# Recognition of an SCP2 domain by a nanobody

The target is an SCP2 domain-containing protein, and the sequence used here may represent just one domain of it. Its binding site combines a methionine-rich helical surface with a short stretch of β-strand that offers backbone hydrogen bonds and charged side chains.

Target sequence: MEAIAEKIKARIAGSDFSRSVKFDCGADGVVVLDGTSVSTQNAAADCVISLSRDDLEAMVAGELSPTAAFMQGKLKVDGDMSVAMQLSQVL

The binder is a nanobody (VHH) with this starting sequence: EVQLVESGGGLVQPGRSLTLSCAASGSITDITAMGWYRQAPGKQRELVAAITGSLTYYADSVKGRFTISRDNAKNSIYLQMNSLRPEDTALYYCARVKNYKSAKMYWGQGTQVTVSS

Computed backbone of the complex, before any changes:
């Protein structure tokens, strides 16, 4: 999870993102964004995106489109969907 | 209950164009995930194009030839299909997110596209 968190941190560092999102990979851990701060420590967030670790890695690598992932059922979104949309525009 | 109605399919020659339309019975918004799937005989259904907000997706086989668009005022999405090939022959389905938490979708009944000499 730490390597994924570093990649996300690099991608979000120059953005205006100001909300909170948790990528929940179940037993493999979490990545929590709070604005441009990125942590692997579990915390509450405005939006929780549930997915596999492999799908998160693919999305961060640019190999899996977030829109395709939604349509294919690889992502499940709980909470404020508008926050997920704002984040997908930055990553 | 949401209904999705596809239209615009038909028989066309290779290299020609078609525009598919999908009208939804419920309101769609910028965060509504929608898309087009296709299923050729003997093949699995595949995602062709999708749109959520300003984000689009295209399968590699159609990238550069197909364009998805959305008109929220008409509760509709469109698929502009240019430079059609025989391999594009399929039943094309519209899909719309039903529930983001469970990743459930509403499906249309499909419109046939046939590309043949």
């Amino acid at each position: 999870m730490e390597a994924i968190a570093e990649k996300i941190k690099a991608r979000i560092a120059g953005s205006d993102f100001s909300r909170s999102v948790k990528f929940d990979c179940g037993a493999d851990g979490v990545v929590v964004l709070d604005g441009t701060s990125v942590s692997t420590q579990n915390a509450a967030a405005d939006c929780v995106i549930s997915l596999s670790r492999d799908d998160l890695e693919a999305m961060v690598a640019g190999e899996l489109s977030p829109t395709a992932a939604f349509m294919q059922g690889k992502l499940k979104v709980d909470g404020d969907m508008s926050v997920a949309m704002q984040l997908s525009q930055v990553l | 209950e949401v209904q999705l109605v596809e239209s615009g399919g038909g028989l066309v020659q290779p290299g020609r164009s078609l525009t598919l339309s999908c009208a939804a019975s419920g309101s769609i918004t910028d965060i509504t995930a929608m898309g087009w799937y296709r299923q050729a005989p003997g093949k699995q259904r595949e995602l062709v194009a999708a749109i959520t907000g300003s984000l689009t997706y295209y399968a590699d086989s159609v990238k550069g030839r197909f364009t998805i668009s959305r008109d929220n005022a008409k509760n509709s999405i469109y698929l502009q299909m240019n430079s059609l090939r025989p391999e594009d022959t399929a039943l094309y389905y519209c899909a719309r997110v039903k529930n983001y938490k469970s990743a459930k979708m509403y499906w249309g009944q499909g419109t046939q596209v046939t590309v043949s000499s």

Numbering runs sequentially along each chain and follows no antibody scheme. Target residues are identified as such, and all others belong to the nanobody. Every structure and binding effect described is computed rather than measured. Each mutant is made from, and compared with, the best design so far, called the working design.

## CDR3 and the target strand

The mutation A103→L enlarges a CDR3 alanine that rests against target K76. Predicted affinity stands below that of the working design. Leucine keeps that contact and also reaches target G73, so the contacts alone do not explain the loss. The loop may have difficulty accommodating the extra bulk.

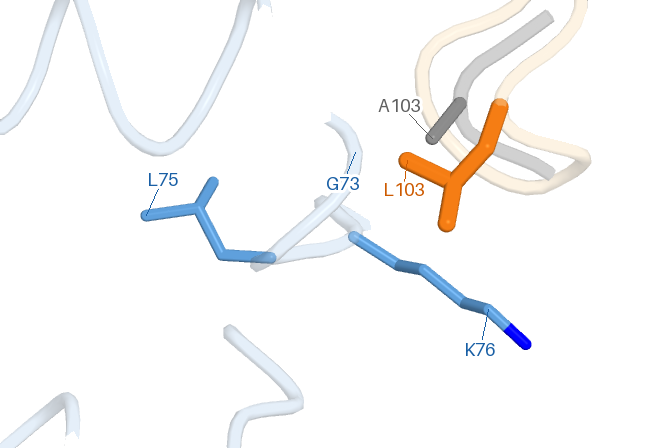
A103→L beside target G73, L75 and K76, with the old side chain in gray, the new one in orange and target residues in blue. Dashes in these pictures mark polar contacts in a single prediction; the text counts only contacts that most of the models share.

K101→N replaces a lysine that lies against target D78, forms a salt bridge with it, and shares a backbone hydrogen bond with target V77. Computed affinity worsens. The mutant has no reliable binding pose, but a plausible cause is that the shorter, neutral asparagine cannot supply the charge pair.

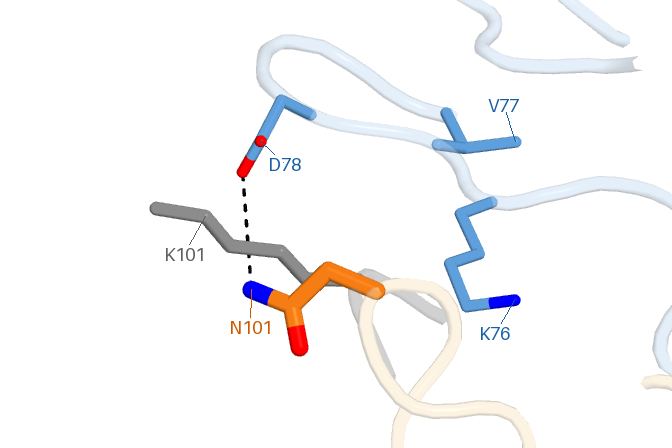
K101→N with target K76, V77 and D78.

## The base of CDR1

G35→E puts an acidic side chain where glycine only grazes target M71. In this mutant, modelled recognition of the target is far poorer. No dependable pose emerges. Glycine probably leaves room for the target's methionine, whereas glutamate would crowd it and bring a charge into nonpolar surroundings.

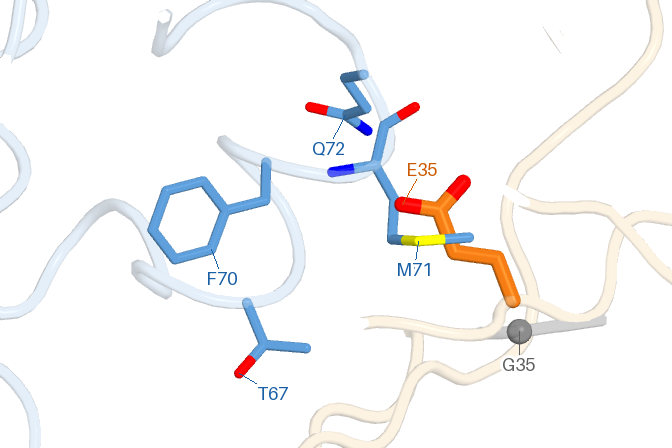
G35→E laid onto the working design's pose, with target T67, F70, M71 and Q72.

G35→K places a positive charge at the same glycine beside target M71. It is expected to weaken binding greatly, and the complex again cannot be placed with confidence. Since both charges fare badly, the likely problem is size, or the burial of a charge of either sign.

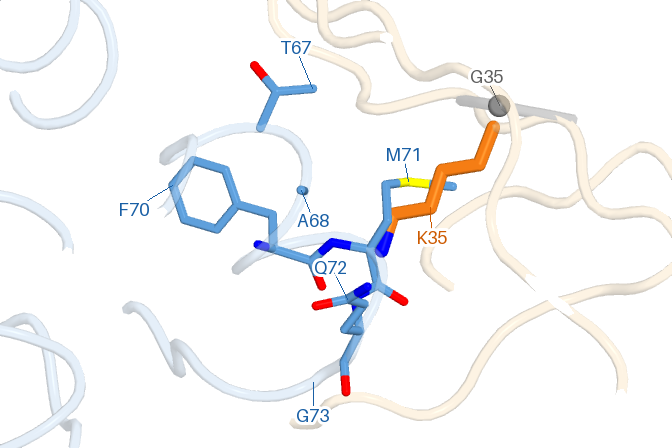
G35→K laid onto the working design's pose, near target T67, F70, M71 and Q72.

## The middle of CDR3

Y100→D exchanges a tyrosine that contacts target M81 and pairs its backbone with that of target V77. Predicted affinity falls below that of the working design. The new contacts are uncertain, although a small, charged aspartate seems a poor substitute for an aromatic ring against methionine.

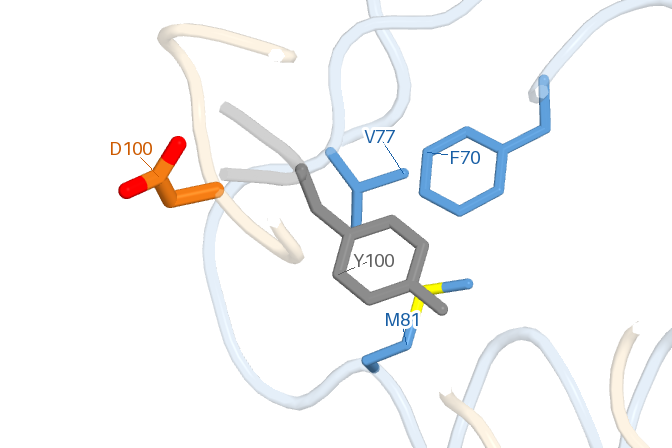
Y100→D with target F70, V77 and M81.

K101→V puts a branched hydrocarbon in place of the lysine that engages target V77 and D78. Affinity for the target is computed to worsen, and no trustworthy pose results. Valine and asparagine differ in polarity but both lack a positive charge, which supports a role for the salt bridge.

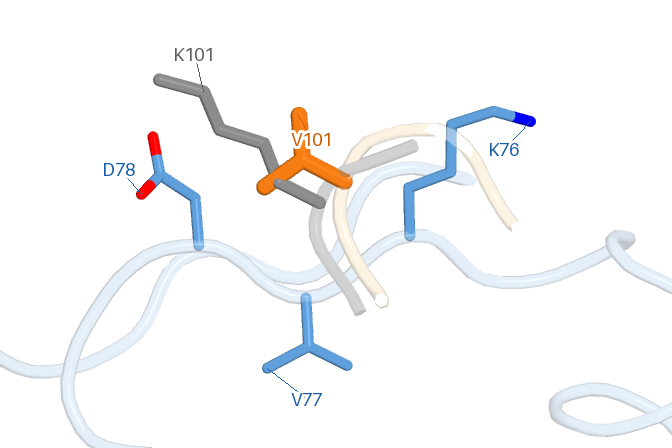
K101→V with target K76, V77 and D78.

S102→G removes a side chain that only brushes target K76. Predicted recognition is poorer in this mutant, and its pose is unresolved. So slight a contact hardly explains the result. Glycine may instead loosen the loop that presents Y100 and K101 to the target strand.

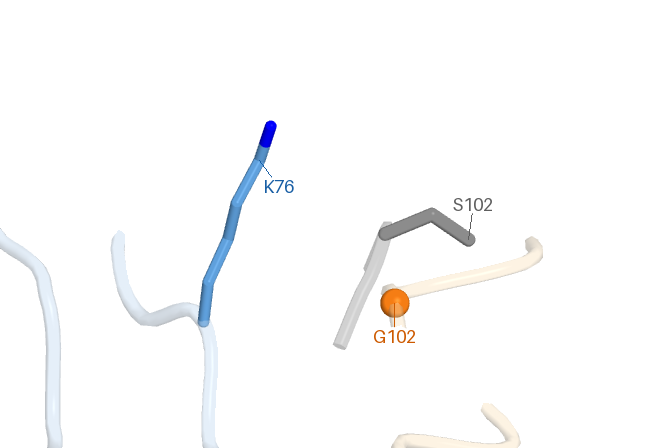
S102→G beside target K76.

## CDR1, CDR2 and the target's C-terminal region

I31→L shifts the branch point of a CDR1 side chain lying against target M81 and M85. The mutation is expected to improve binding and is carried into the working design. Leucine retains both methionine contacts and adds target S82, suggesting that its shape follows this helical surface more closely.

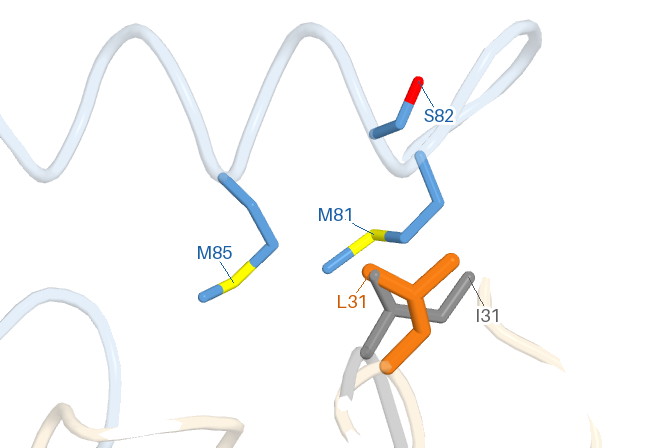
I31→L with target M81, S82 and M85.

S54→I makes a hydrophobic residue of a CDR2 serine in marginal contact with target Q89. Modelled affinity stands below that of the working design. Isoleucine finds no lasting partner on the target, so it probably remains exposed to water, where serine is better suited.

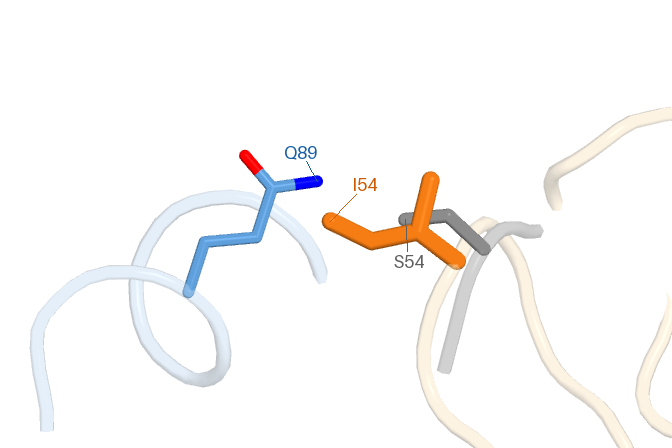
S54→I near target Q89.

## Around target F70 and M71

Y100→F removes the hydroxyl from the tyrosine, which in the working design touches target V77 and M81 and makes its backbone hydrogen bond to the former. Predicted affinity worsens sharply. Phenylalanine keeps that bond and lies against target F70 and M81, so the contacts offer little explanation for a loss this large. The hydroxyl may help through solvation or by supporting the loop's shape.

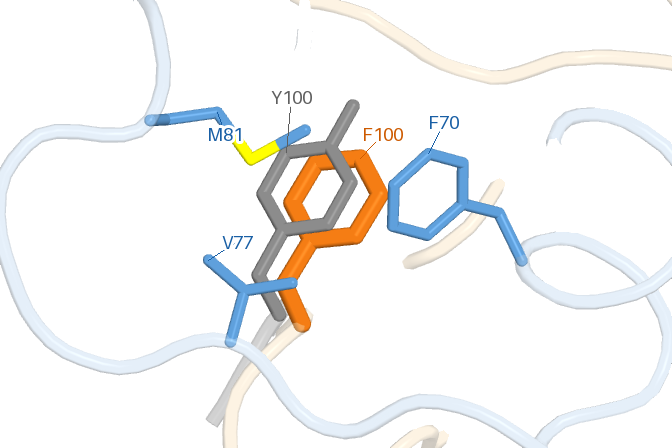
Y100→F with target F70, V77 and M81.

M105→L alters a CDR3 methionine that leans on target M71. In this mutant, computed recognition is far better, and the mutation joins I31→L in the working design. Leucine contacts both target F70 and M71, while in CDR2, T52 gains a hydrogen bond to target T67. The less flexible, branched side chain may seat the whole nanobody more snugly on the helix.

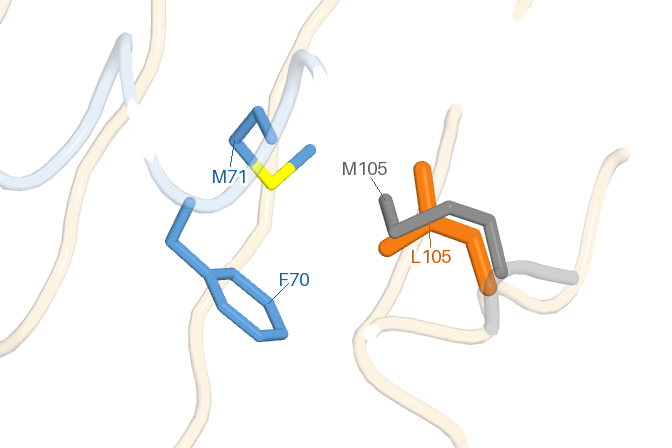
M105→L with target F70 and M71.

A50→L enlarges a CDR2 alanine that lightly touches target T67 and M71. It is expected to weaken binding severely. No reliable pose is found. As at position 35, a faint contact may mark a tight space that only a small residue fits.

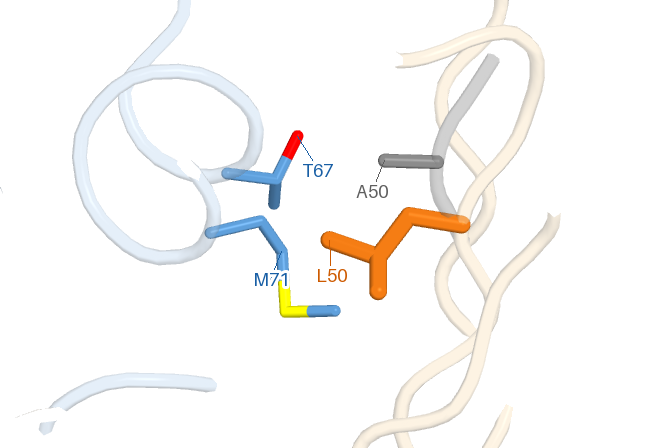
A50→L with target T67 and M71.

Y100→T substitutes a small polar residue for the tyrosine, which now contacts target F70, V77 and M81. Predicted affinity stands far below that of the working design. Threonine still touches target F70 and V77, keeps the backbone pairing and adds a hydrogen bond to the backbone of target V77, but it no longer reaches target M81. Elsewhere, Y57 gains contact with target T67, while T52 loses its hydrogen bond to that residue and L105 parts from target M71. The added bond apparently cannot compensate. Together, the three substitutions suggest that this position needs both the ring and its hydroxyl.

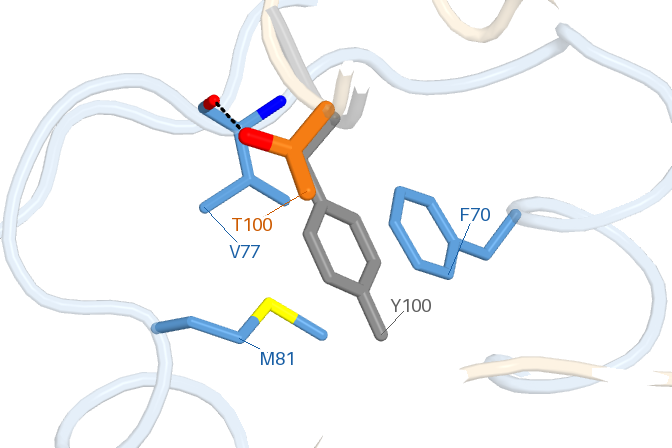
Y100→T with target F70, V77 and M81.

A103→G removes the methyl group that rests on target K76. Computed affinity improves, and the working design takes up the mutation. Glycine only skims target F70 and K76, so added contact does not account for the gain. Given the earlier result with leucine, a smaller or more pliable residue may let CDR3 settle more comfortably.

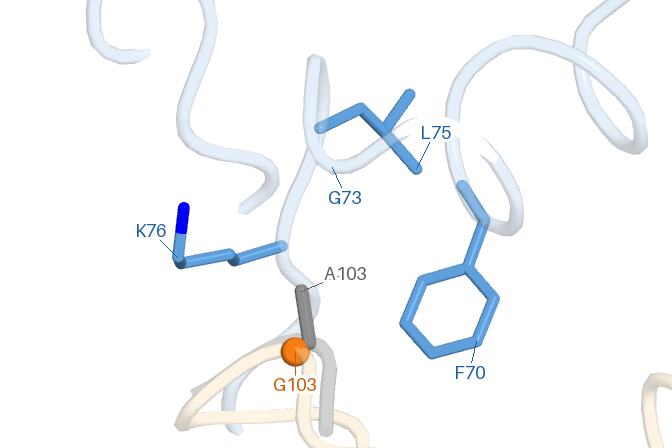
A103→G with target F70, G73, L75 and K76.

A33→P introduces a ring at a CDR1 alanine that sits against target F70. Modelled recognition is far poorer. Proline keeps the local contact, but L55 loses target T67, and L105 loses target F70 and M71. Proline restricts the backbone and lacks an amide hydrogen, so it may cause a distortion that spreads across the interface.

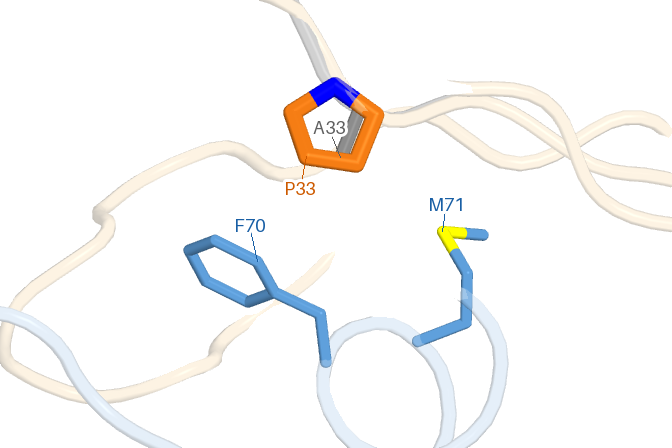
A33→P with target F70 and M71.

L105→I swaps the leucine on target F70 and M71 for its isomer. This is expected to weaken binding greatly. Isoleucine retains only a glancing contact with target M71. In addition, A33 and V97 separate from target F70, and L55 from target T67. Methionine, leucine and isoleucine are all hydrophobic and similar in size, so shape probably decides among them, with leucine's branch, one carbon farther out than isoleucine's, fitting best.

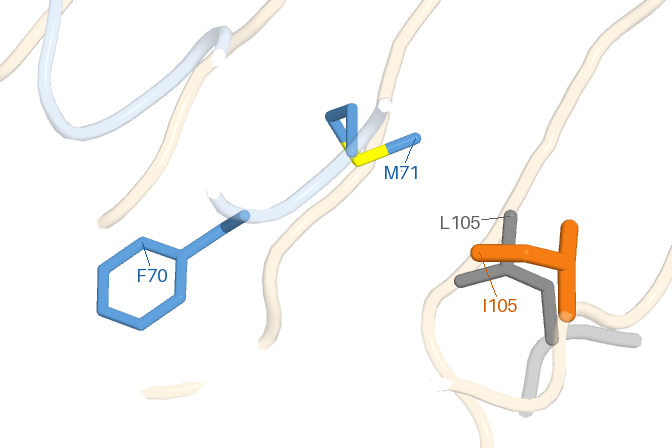
L105→I with target F70 and M71.

## The interface as a whole

The highest-ranked design in the series is I31→L/A103→G/M105→L. It is predicted to bind far better than the starting design, and its interface is modelled with confidence.

Final sequence: EVQLVESGGGLVQPGRSLTLSCAASGSITDLTAMGWYRQAPGKQRELVAAITGSLTYYADSVKGRFTISRDNAKNSIYLQMNSLRPEDTALYYCARVKNYKSGKLYWGQGTQVTVSS

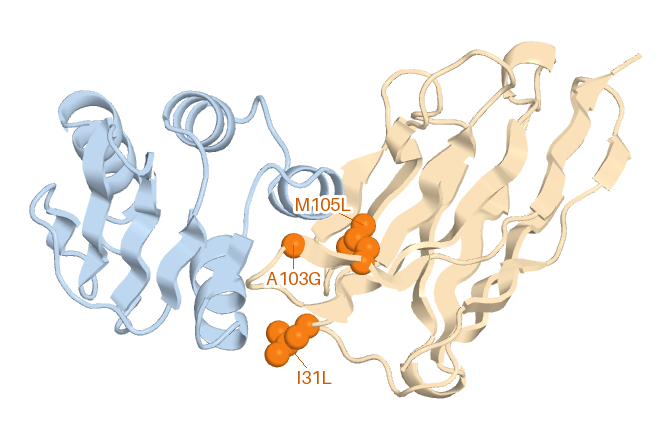
The final complex, with the target in pale blue, the nanobody in pale orange and the I31→L/A103→G/M105→L side chains as orange spheres.

On the target's helices, the predictions favor closely fitted hydrophobic side chains. Leucine at 105 covers target F70 and M71, with A33 and V97 also meeting the phenylalanine, and leucine at 31 spans target M81, S82 and M85. In CDR2, T52 and L55 engage target T67 and M85, and Y57 rests on target S65 and A68. The framework takes part as well: L47 lies against target A68, M71 and Q72, and Y37 hydrogen-bonds to the backbone of target M71. The roles of these CDR2 and framework residues, and of V97, are inferred from modelled contacts alone.

Along the strand, the predictions favor tyrosine at 100 and lysine at 101. Both pair with the backbone of target V77, while the ring reaches target F70 and M81 and the positive charge meets target D78. Small residues are preferred around these contacts: glycine at 35 and 103, alanine at 33 and 50, and serine at 54 and 102.

The changes to avoid are long charged side chains at 35, bulk at 50 or 103, a large hydrophobic residue at 54, proline at 33, glycine at 102, isoleucine at 105, and loss of either the tyrosine at 100 or the charge at 101.